Client: Which surface of the target does my minibinder cover? The target is a Fur family ferric uptake regulator from Thermodesulfobacteriota.

Target sequence: MDKNEIEERMHALLQACSDAGARLTPQRIEIFREVVESEEHPDAEMIYQRVRERLATVSLDTVYRTLWWLAGLGLVATVGPAKESTRFDANLTRHHHFVCVRCGLTRDFYSRDLDNLELPASVAAIGSIERTQVEVKGICHACAERQKSEVPASQGEPGQA

Starting binder: MDVKLIVLSKDKATATVDGKTYDLTYDADDEDLTSLRLKNDKGRPVAFAFFFKNNPKKAMLAIDGFPVFHLEQSDDDKEFKLEN

Predicted complex (target, then binder):
């Protein structure tokens, strides 16, 4: 996010706290800022390590509590399958995710075609559709480069085992 | 999905989600909210209940692996259930 988008998101935090009857504490500000400023979708432990550099007394418990509270206020979204470590995303605009299956790198991308996917009638029969979100799983460039260095080029394909 | 939160005391509540029960105990109490939580055996928080002092008929229930549930107090002042 650019500087104007970050400031707009911080105003959204102020408004959400006011609507919920909650105070805007330094811990809430810094934890939310870390999610907003991240180009990754960090989990709670990553956020904790970064926030404690500025707020040395913050606990991991406080970080978990705050992130789930922010998600409940609609300020961040949770990312990834329900059975994995939860990641947090402050980008509320319509977008899709690339996920590296080797390192877990997650990046936003945008596609109007994917926003407007035609869904089978069986999906509409389940319930009302609010949005679609596409997750593309692959191997990021950094992991691909490491794999070339560790495996002979002739064995870099799926049959290397 | 059945989602219910029963307040047992200031420091304890029981959440039921999809037939599974989560026993929540004291986490924090500040000027604007009270929170209860459940930790797993590694000490990691896996569930929270949030109660708002300026809006005491509302609560939020966050459980690892589920979206955050928005709850409202029922006719029983100890019971919170999904908002309509």
């Amino acid at each position: 996010m650019d500087k104007n988008e970050i400031e707009e998101r911080m105003h959204a935090l102020l408004q959400a706290c006011s609507d919920a009857g909650a105070r805007l504490t330094p811990q809430r500000i810094e934890i939310f800022r870390e999610v907003v400023e991240s180009e990754e979708h960090p989990d709670a432990e990553m956020i904790y390590q970064r926030v404690r550099e500025r707020l040395a007394t913050v606990s991991l418990d406080t970080v978990y509590r705050t992130l789930w509270w922010l998600a409940g206020l609609g300020l961040v979204a949770t990312v990834g399958p329900a059975k994995e470590s939860t990641r947090f995303d402050a980008n509320l605009t319509r977008h899709h995710h690339f996920v590296c299956v080797r390192c877990g790198l997650t990046r936003d991308f945008y596609s109007r075609d994917l926003d407007n996917l035609e869904l089978p009638a069986s999906v509409a029969a389940i319930g009302s559709i609010e949005r679609t979100q596409v997750e593309v799983k692959g191997i990021c460039h950094a992991c691909a480069e490491r794999q070339k260095s560790e495996v002979p080029a002739s064995q870099g394909e799926p049959g290397q085992a | 999905m059945d989602v219910k939160l029963i307040v047992l005391s200031k420091d304890k509540a029981t959440a039921t989600v999809d037939g599974k029960t989560y026993d929540l105990t004291y986490d924090a109490d500040d000027e604007d909210l009270t929170s209860l939580r459940l930790k797993n055996d590694k000490g990691r928080p896996v569930a929270f209940a949030f109660f708002f002092k300026n809006n005491p008929k509302k609560a939020m229930l966050a459980i690892d692996g589920f979206p955050v549930f928005h709850l409202e107090q029922s006719d029983d002042d100890k019971e919170f259930k999904l908002e309509n």

Consultant: It covers a target helix bearing aromatic Y64, W68 and W69 beside charged D61 and R65, and reaches a neighboring patch around R23 and R28. The binder's strands lay F48 and F50 against that helix, while its acidic loop, D30 to D32, pairs with the patch's arginines. Every structure and outcome here is predicted, not measured.

Client: I need a binder at least as good as the start. Does D to E at position 27 with P to N at position 45 clear that bar?

Consultant: No, it is predicted to fall far short. In the start, binder D27 forms a salt bridge with target R65, and binder P45 rests against target Y64. The candidate cannot be placed reliably on the target, so there are no new contacts to show which swap is responsible. The start remains the current lead.

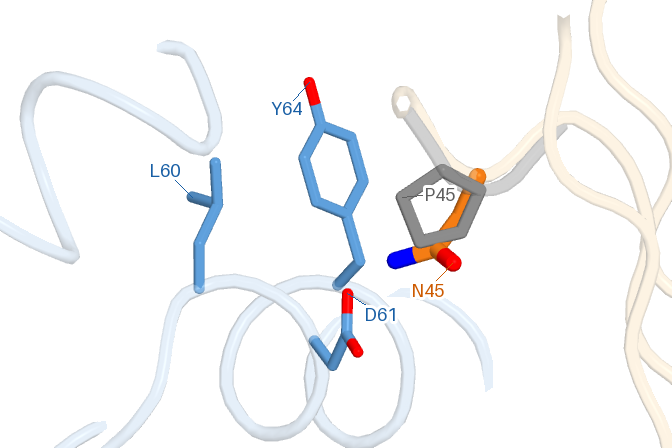
P to N at position 45, laid onto the earlier design's pose near target L60, D61 and Y64, with the old side chain gray, the new one orange and target residues blue. Only one of the repeated predictions is pictured each time, with dashes for its possible hydrogen bonds; a bond that most other predictions lack is treated as absent in the text.

Client: Does D to E at position 27 alone give the target a stronger partner?

Consultant: No, a roughly equivalent one in the prediction, so the lead stays. The longer glutamate keeps the salt bridge to target R65 and also lies against it. That casts suspicion on the proline swap in the previous pair, perhaps because proline both stiffens its loop and meets the target's Y64 ring.

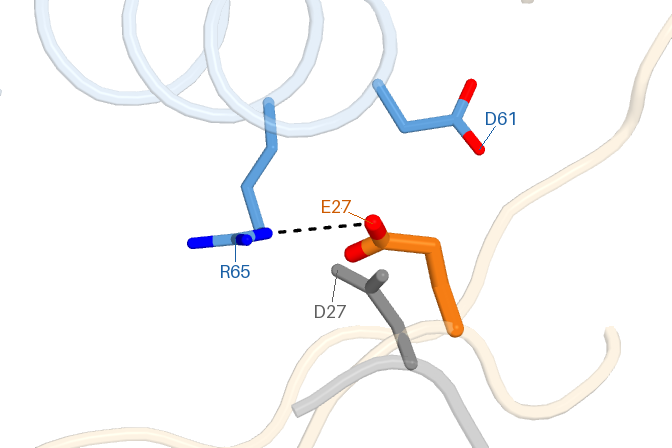
D to E at position 27, with target D61 and R65.

Client: How would you tag D to E at position 64 with D to N at position 76: better, worse or tie?

Consultant: Better, as modelled, and both swaps enter the current lead. Binder position 64 hydrogen-bonds to target T86 before and after, while position 76 has no lasting target contact either way. Elsewhere, binder N54 gains a hydrogen bond to the backbone of target A20. Glutamate's extra reach may let the binder settle differently, but neither swap is isolated.

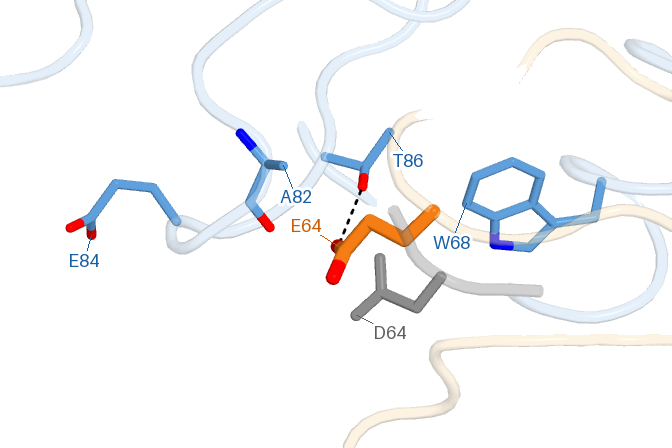
D to E at position 64, with target W68, A82, E84 and T86.

Client: In what direction, if any, would D to N at position 27 move binding?

Consultant: Predicted binding stays about where it is, and the lead keeps D27. The neutral amide trades the salt bridge with target R65 for hydrogen bonds to target D61 and R65. Binder D30 switches its salt bridge from target R28 to R65, and binder K39 loses its bridge to target D61. A charge at position 27 seems dispensable, possibly because a neighbor compensates.

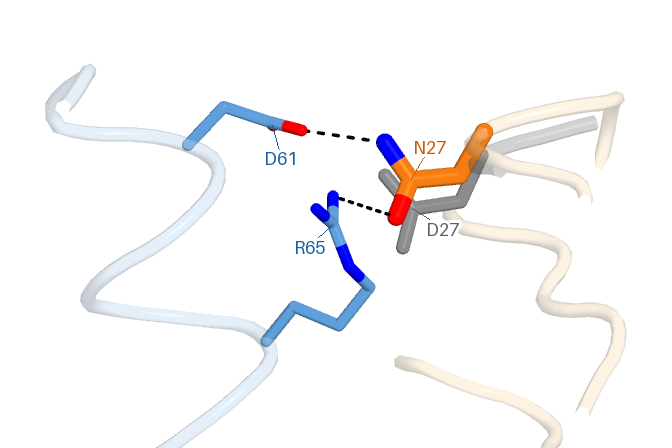
D to N at position 27, with target D61 and R65.

Client: Is P to Y at position 45 with E to I at position 64 predicted to strengthen or weaken binding?

Consultant: To weaken it greatly, so neither swap is kept. The candidate gives up the proline against target Y64 and the glutamate bonded to target T86, and no trustworthy arrangement emerges. Isoleucine's side chain cannot make that hydrogen bond, though either swap could be at fault.

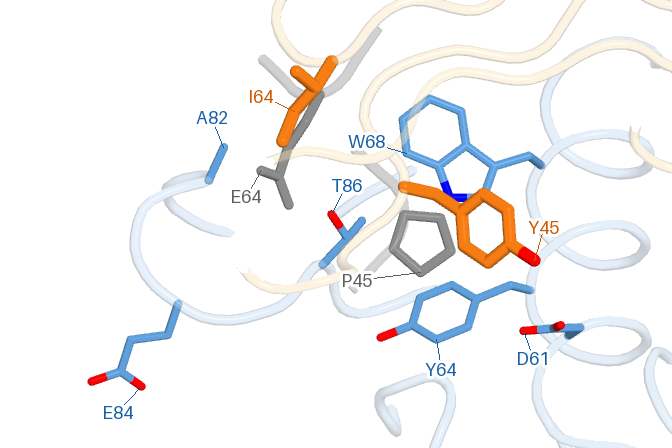
P to Y at position 45 and E to I at position 64, with target residues including Y64, W68 and T86.

Client: Does P to N at position 45 with E to V at position 64 at least match the current lead?

Consultant: No, it is expected to fall far short, again without a dependable placement. The same loop residues facing target Y64 and T86 are replaced. Every candidate so far lacking binder P45 fares badly, which suggests the proline matters, although each carries another swap too.

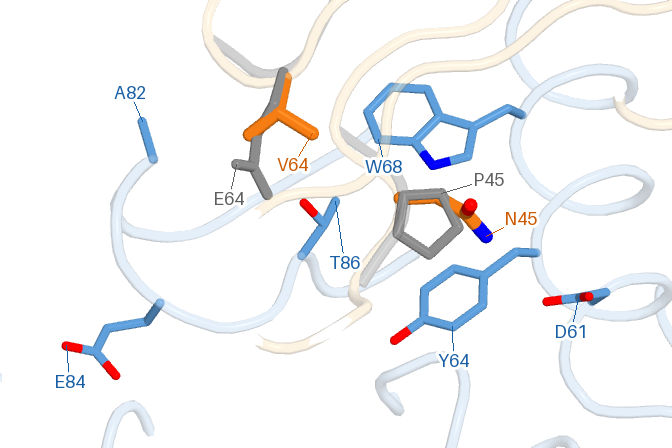
P to N at position 45 and E to V at position 64, laid onto the earlier design's pose near target Y64, W68 and T86.

Client: Would F to L at position 50 with V to P at position 68 make a stronger partner?

Consultant: No, a comparable one by prediction, so the lead is unchanged. Binder F50 lies across target R65, W68 and W69, whereas leucine reaches only W69. Proline at binder position 68 sits against target A71 and G72, as valine does. A smaller hydrophobic residue at position 50 appears tolerable, at least in this pairing.

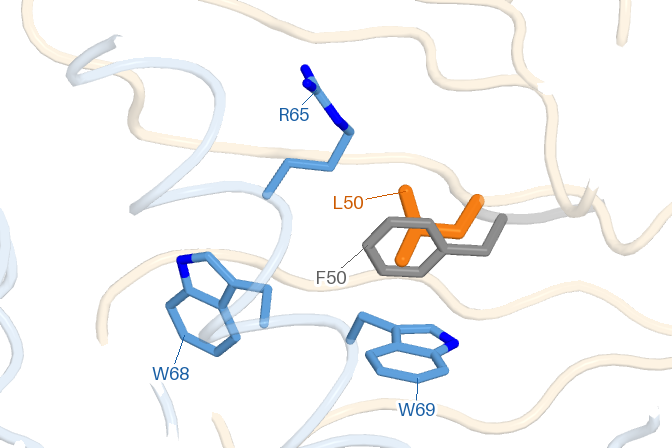
F to L at position 50, with target R65, W68 and W69.

Client: Better, worse or tie for A to Q at position 28 with N to H at position 54?

Consultant: Far worse, as computed, and both are dropped. Glutamine keeps alanine's contact with target R65 and adds a hydrogen bond to it. Histidine moves asparagine's hydrogen bond from the backbone of target A20 to that of G21, and leans on that glycine. These reasonable-looking contacts do not explain the loss.

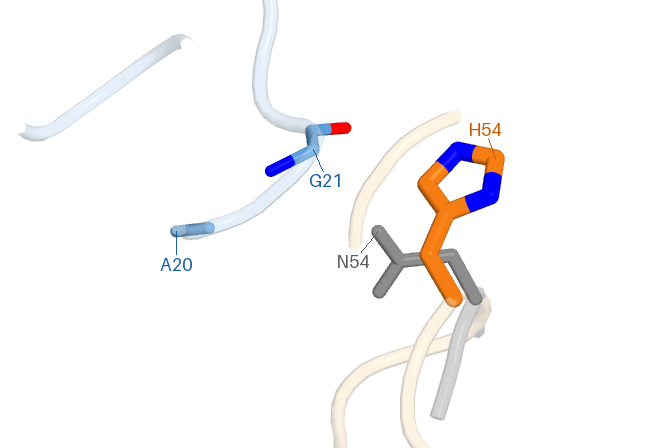
N to H at position 54, with target A20 and G21.

Client: Which way, if any, would binding move with R to D at position 44 and E to Q at position 64?

Consultant: Downward, in the prediction, so the lead holds. Binder R44 lies along target Y64 and S85, while the short aspartate offers a hydrogen bond to Y64 instead. Glutamine keeps the bond to target T86, but binder N54 loses its bond to target A20. Reduced packing or altered charge could be the cost; the two swaps cannot be separated.

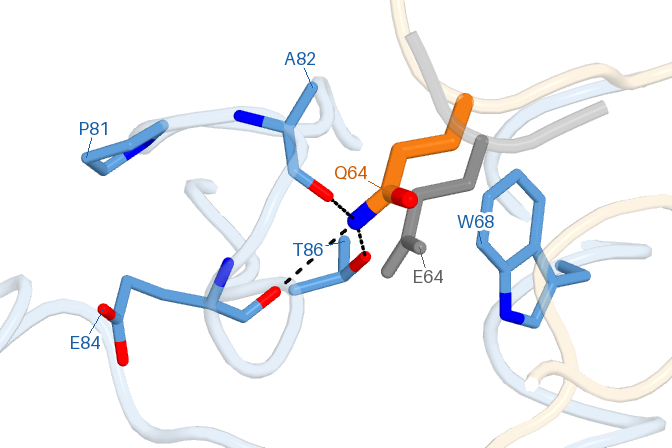
E to Q at position 64, with target W68, P81, A82, E84 and T86.

Client: Should F to T at position 50 strengthen or weaken binding?

Consultant: It is predicted to weaken it, so F50 stays. Where phenylalanine spans target R65, W68 and W69, threonine only grazes W69, and binder L33 loses its contact with that tryptophan too. Given that leucine seems tolerated, I infer that this site needs hydrophobic bulk more than a ring as such.

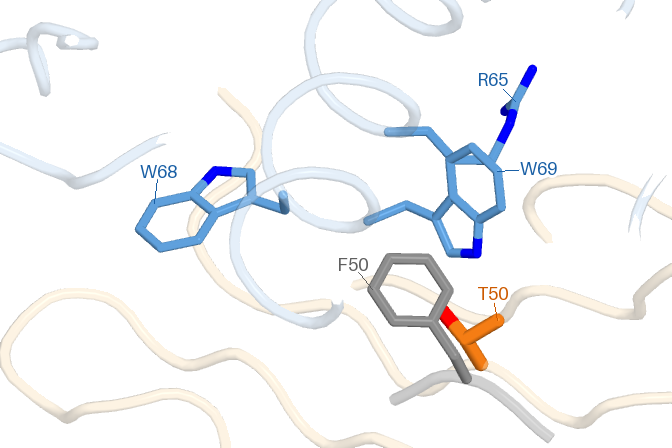
F to T at position 50, with target R65, W68 and W69.

Client: Is R to M at position 37 at least as good as the current lead?

Consultant: Yes, it is predicted to surpass it, and becomes the current lead. Binder R37 forms a salt bridge with target D61 but also sits near the positive target R65. Methionine just brushes D61 and carries no charge. Relieving the repulsion plausibly outweighs losing the bridge, even though binder D27 now lies near the similarly negative target D61.

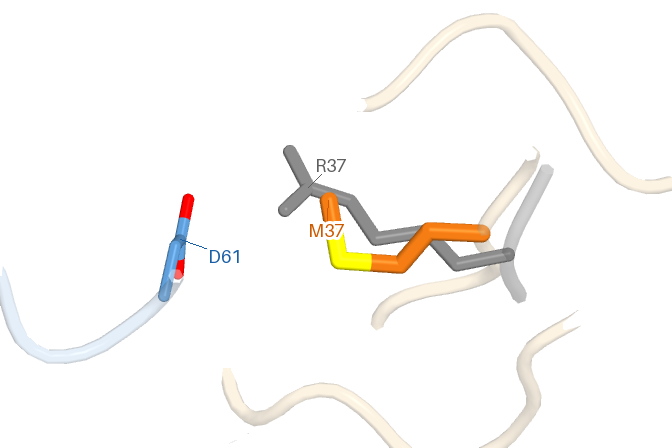
R to M at position 37, with target D61.

Client: Does the target get a stronger partner from N to L at position 54 with M to V at position 60?

Consultant: No, a much weaker one, as modelled, so neither carries forward. Leucine touches target G21 in place of asparagine's hydrogen bond to the A20 backbone. Binder M60 rests on target W69 and G72, while the shorter valine scarcely reaches G72. Binder D30 also loses its bridge to target R28, binder V68 its contact with target W68, and binder H70 its bond to the target G72 backbone. Either swap could cause this wider loosening.

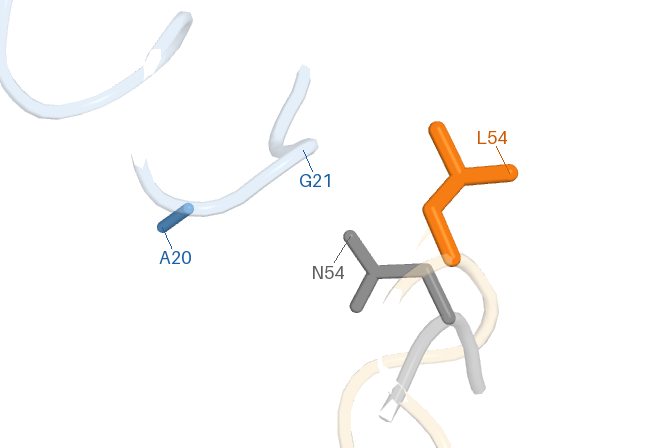
N to L at position 54, with target A20 and G21.

Client: Which tag fits G to L at position 65: better, worse or tie?

Consultant: Worse, by a wide predicted margin, so glycine stays. Binder G65 only skims target A82, yet with leucine no credible complex appears. The loop may need backbone angles that favor glycine, or may lack room for a side chain.

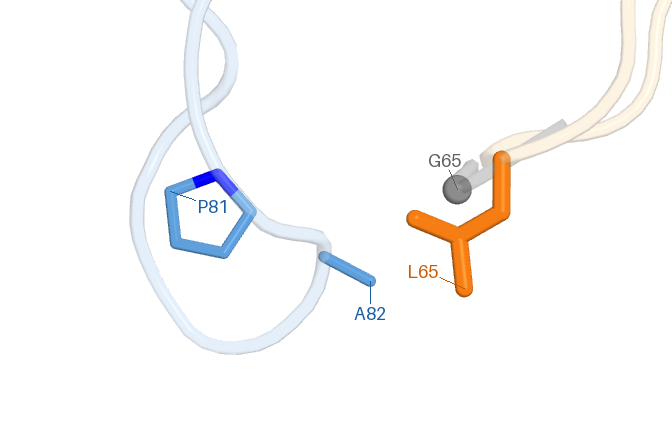
G to L at position 65, with target P81 and A82.

Client: Where, if anywhere, does F to Y at position 66 move binding?

Consultant: Predicted binding stays put, as does the lead. Either ring makes only glancing contact with target W68, so the added hydroxyl apparently has little to do.

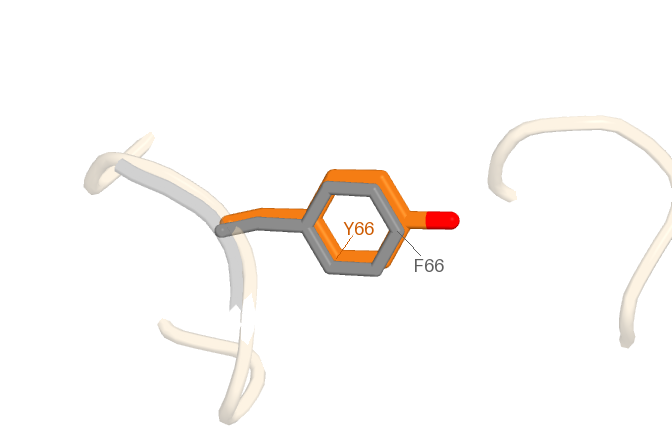
F to Y at position 66, with no target residue close enough to be drawn.

Client: Is F to E at position 50 with F to Y at position 52 expected to strengthen or weaken binding?

Consultant: It is expected to weaken it sharply, and the lead stands. Binder F50 normally covers target R65, W68 and W69, with binder F52 at the fringe of W69, but this candidate has no reliable placement. Burying a carboxylate against tryptophans is a likely penalty, though this pair alone cannot establish that.

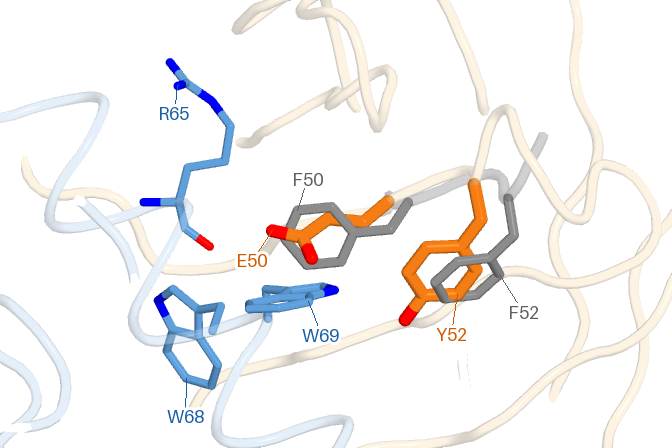
F to E at position 50 and F to Y at position 52, with target R65, W68 and W69.

Client: Does S to T at position 35 with F to Y at position 52 clear the bar set by the current lead?

Consultant: Yes, it is predicted to surpass it, and both swaps are kept. Serine hardly reaches target R65, whereas threonine, with its extra methyl group, presses against it. Tyrosine turns phenylalanine's faint contact with target W69 into a hydrogen bond and settles against target A20. Binder E64 gains contact with target W68. In exchange, binder D30 loses its bridge to target R28, binder N54 its bond to target A20, and binder M60 its contact with target W69. Neither swap earns sole credit, but tyrosine's presence here points to the glutamate as the previous candidate's problem.

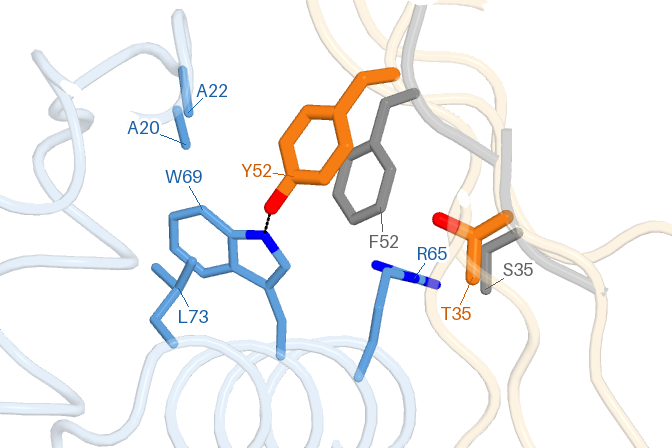
S to T at position 35 and F to Y at position 52, with target A20, A22, R65, W69 and L73.

Client: Which design comes out best overall?

Consultant: That last candidate, which is predicted to bind far better than the start and has a confidently modelled interface. It carries S to T at position 35, R to M at position 37, F to Y at position 52, D to E at position 64 and D to N at position 76.

Final binder: MDVKLIVLSKDKATATVDGKTYDLTYDADDEDLTTLMLKNDKGRPVAFAFFYKNNPKKAMLAIEGFPVFHLEQSDNDKEFKLEN

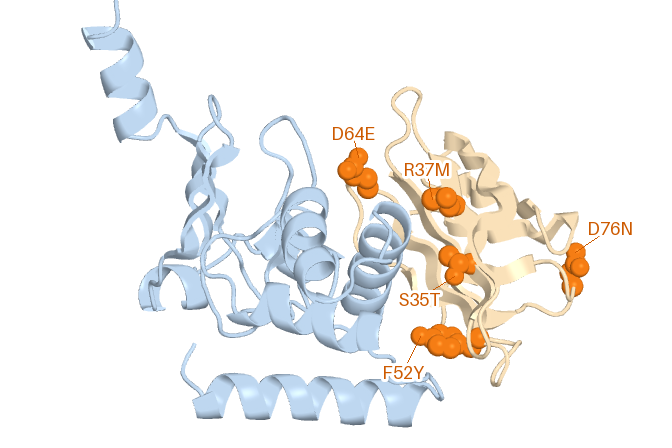
The whole final complex, with the target pale blue, the binder pale orange and side chains that differ from the start as orange spheres.

Client: So what does this target want from a binder?

Consultant: The predictions favor hydrophobic cover for target Y64, W68 and W69, centered on binder F48 and a bulky nonpolar residue at position 50. Around target R65, they favor an acid or amide at binder position 27 and neutral methionine over arginine at 37. Binder T35, Y52 and E64 add close packing or hydrogen bonds, though each arrives in a paired swap. Acidic binder E31 and D32 meet target R23 and R28, but like F48 they are never varied.

The predictions disfavor a small polar or charged residue at binder position 50 and leucine in place of G65, and they argue for keeping P45. With less certainty, since the evidence comes from pairs, they also favor leaving binder A28, R44, N54 and M60 alone.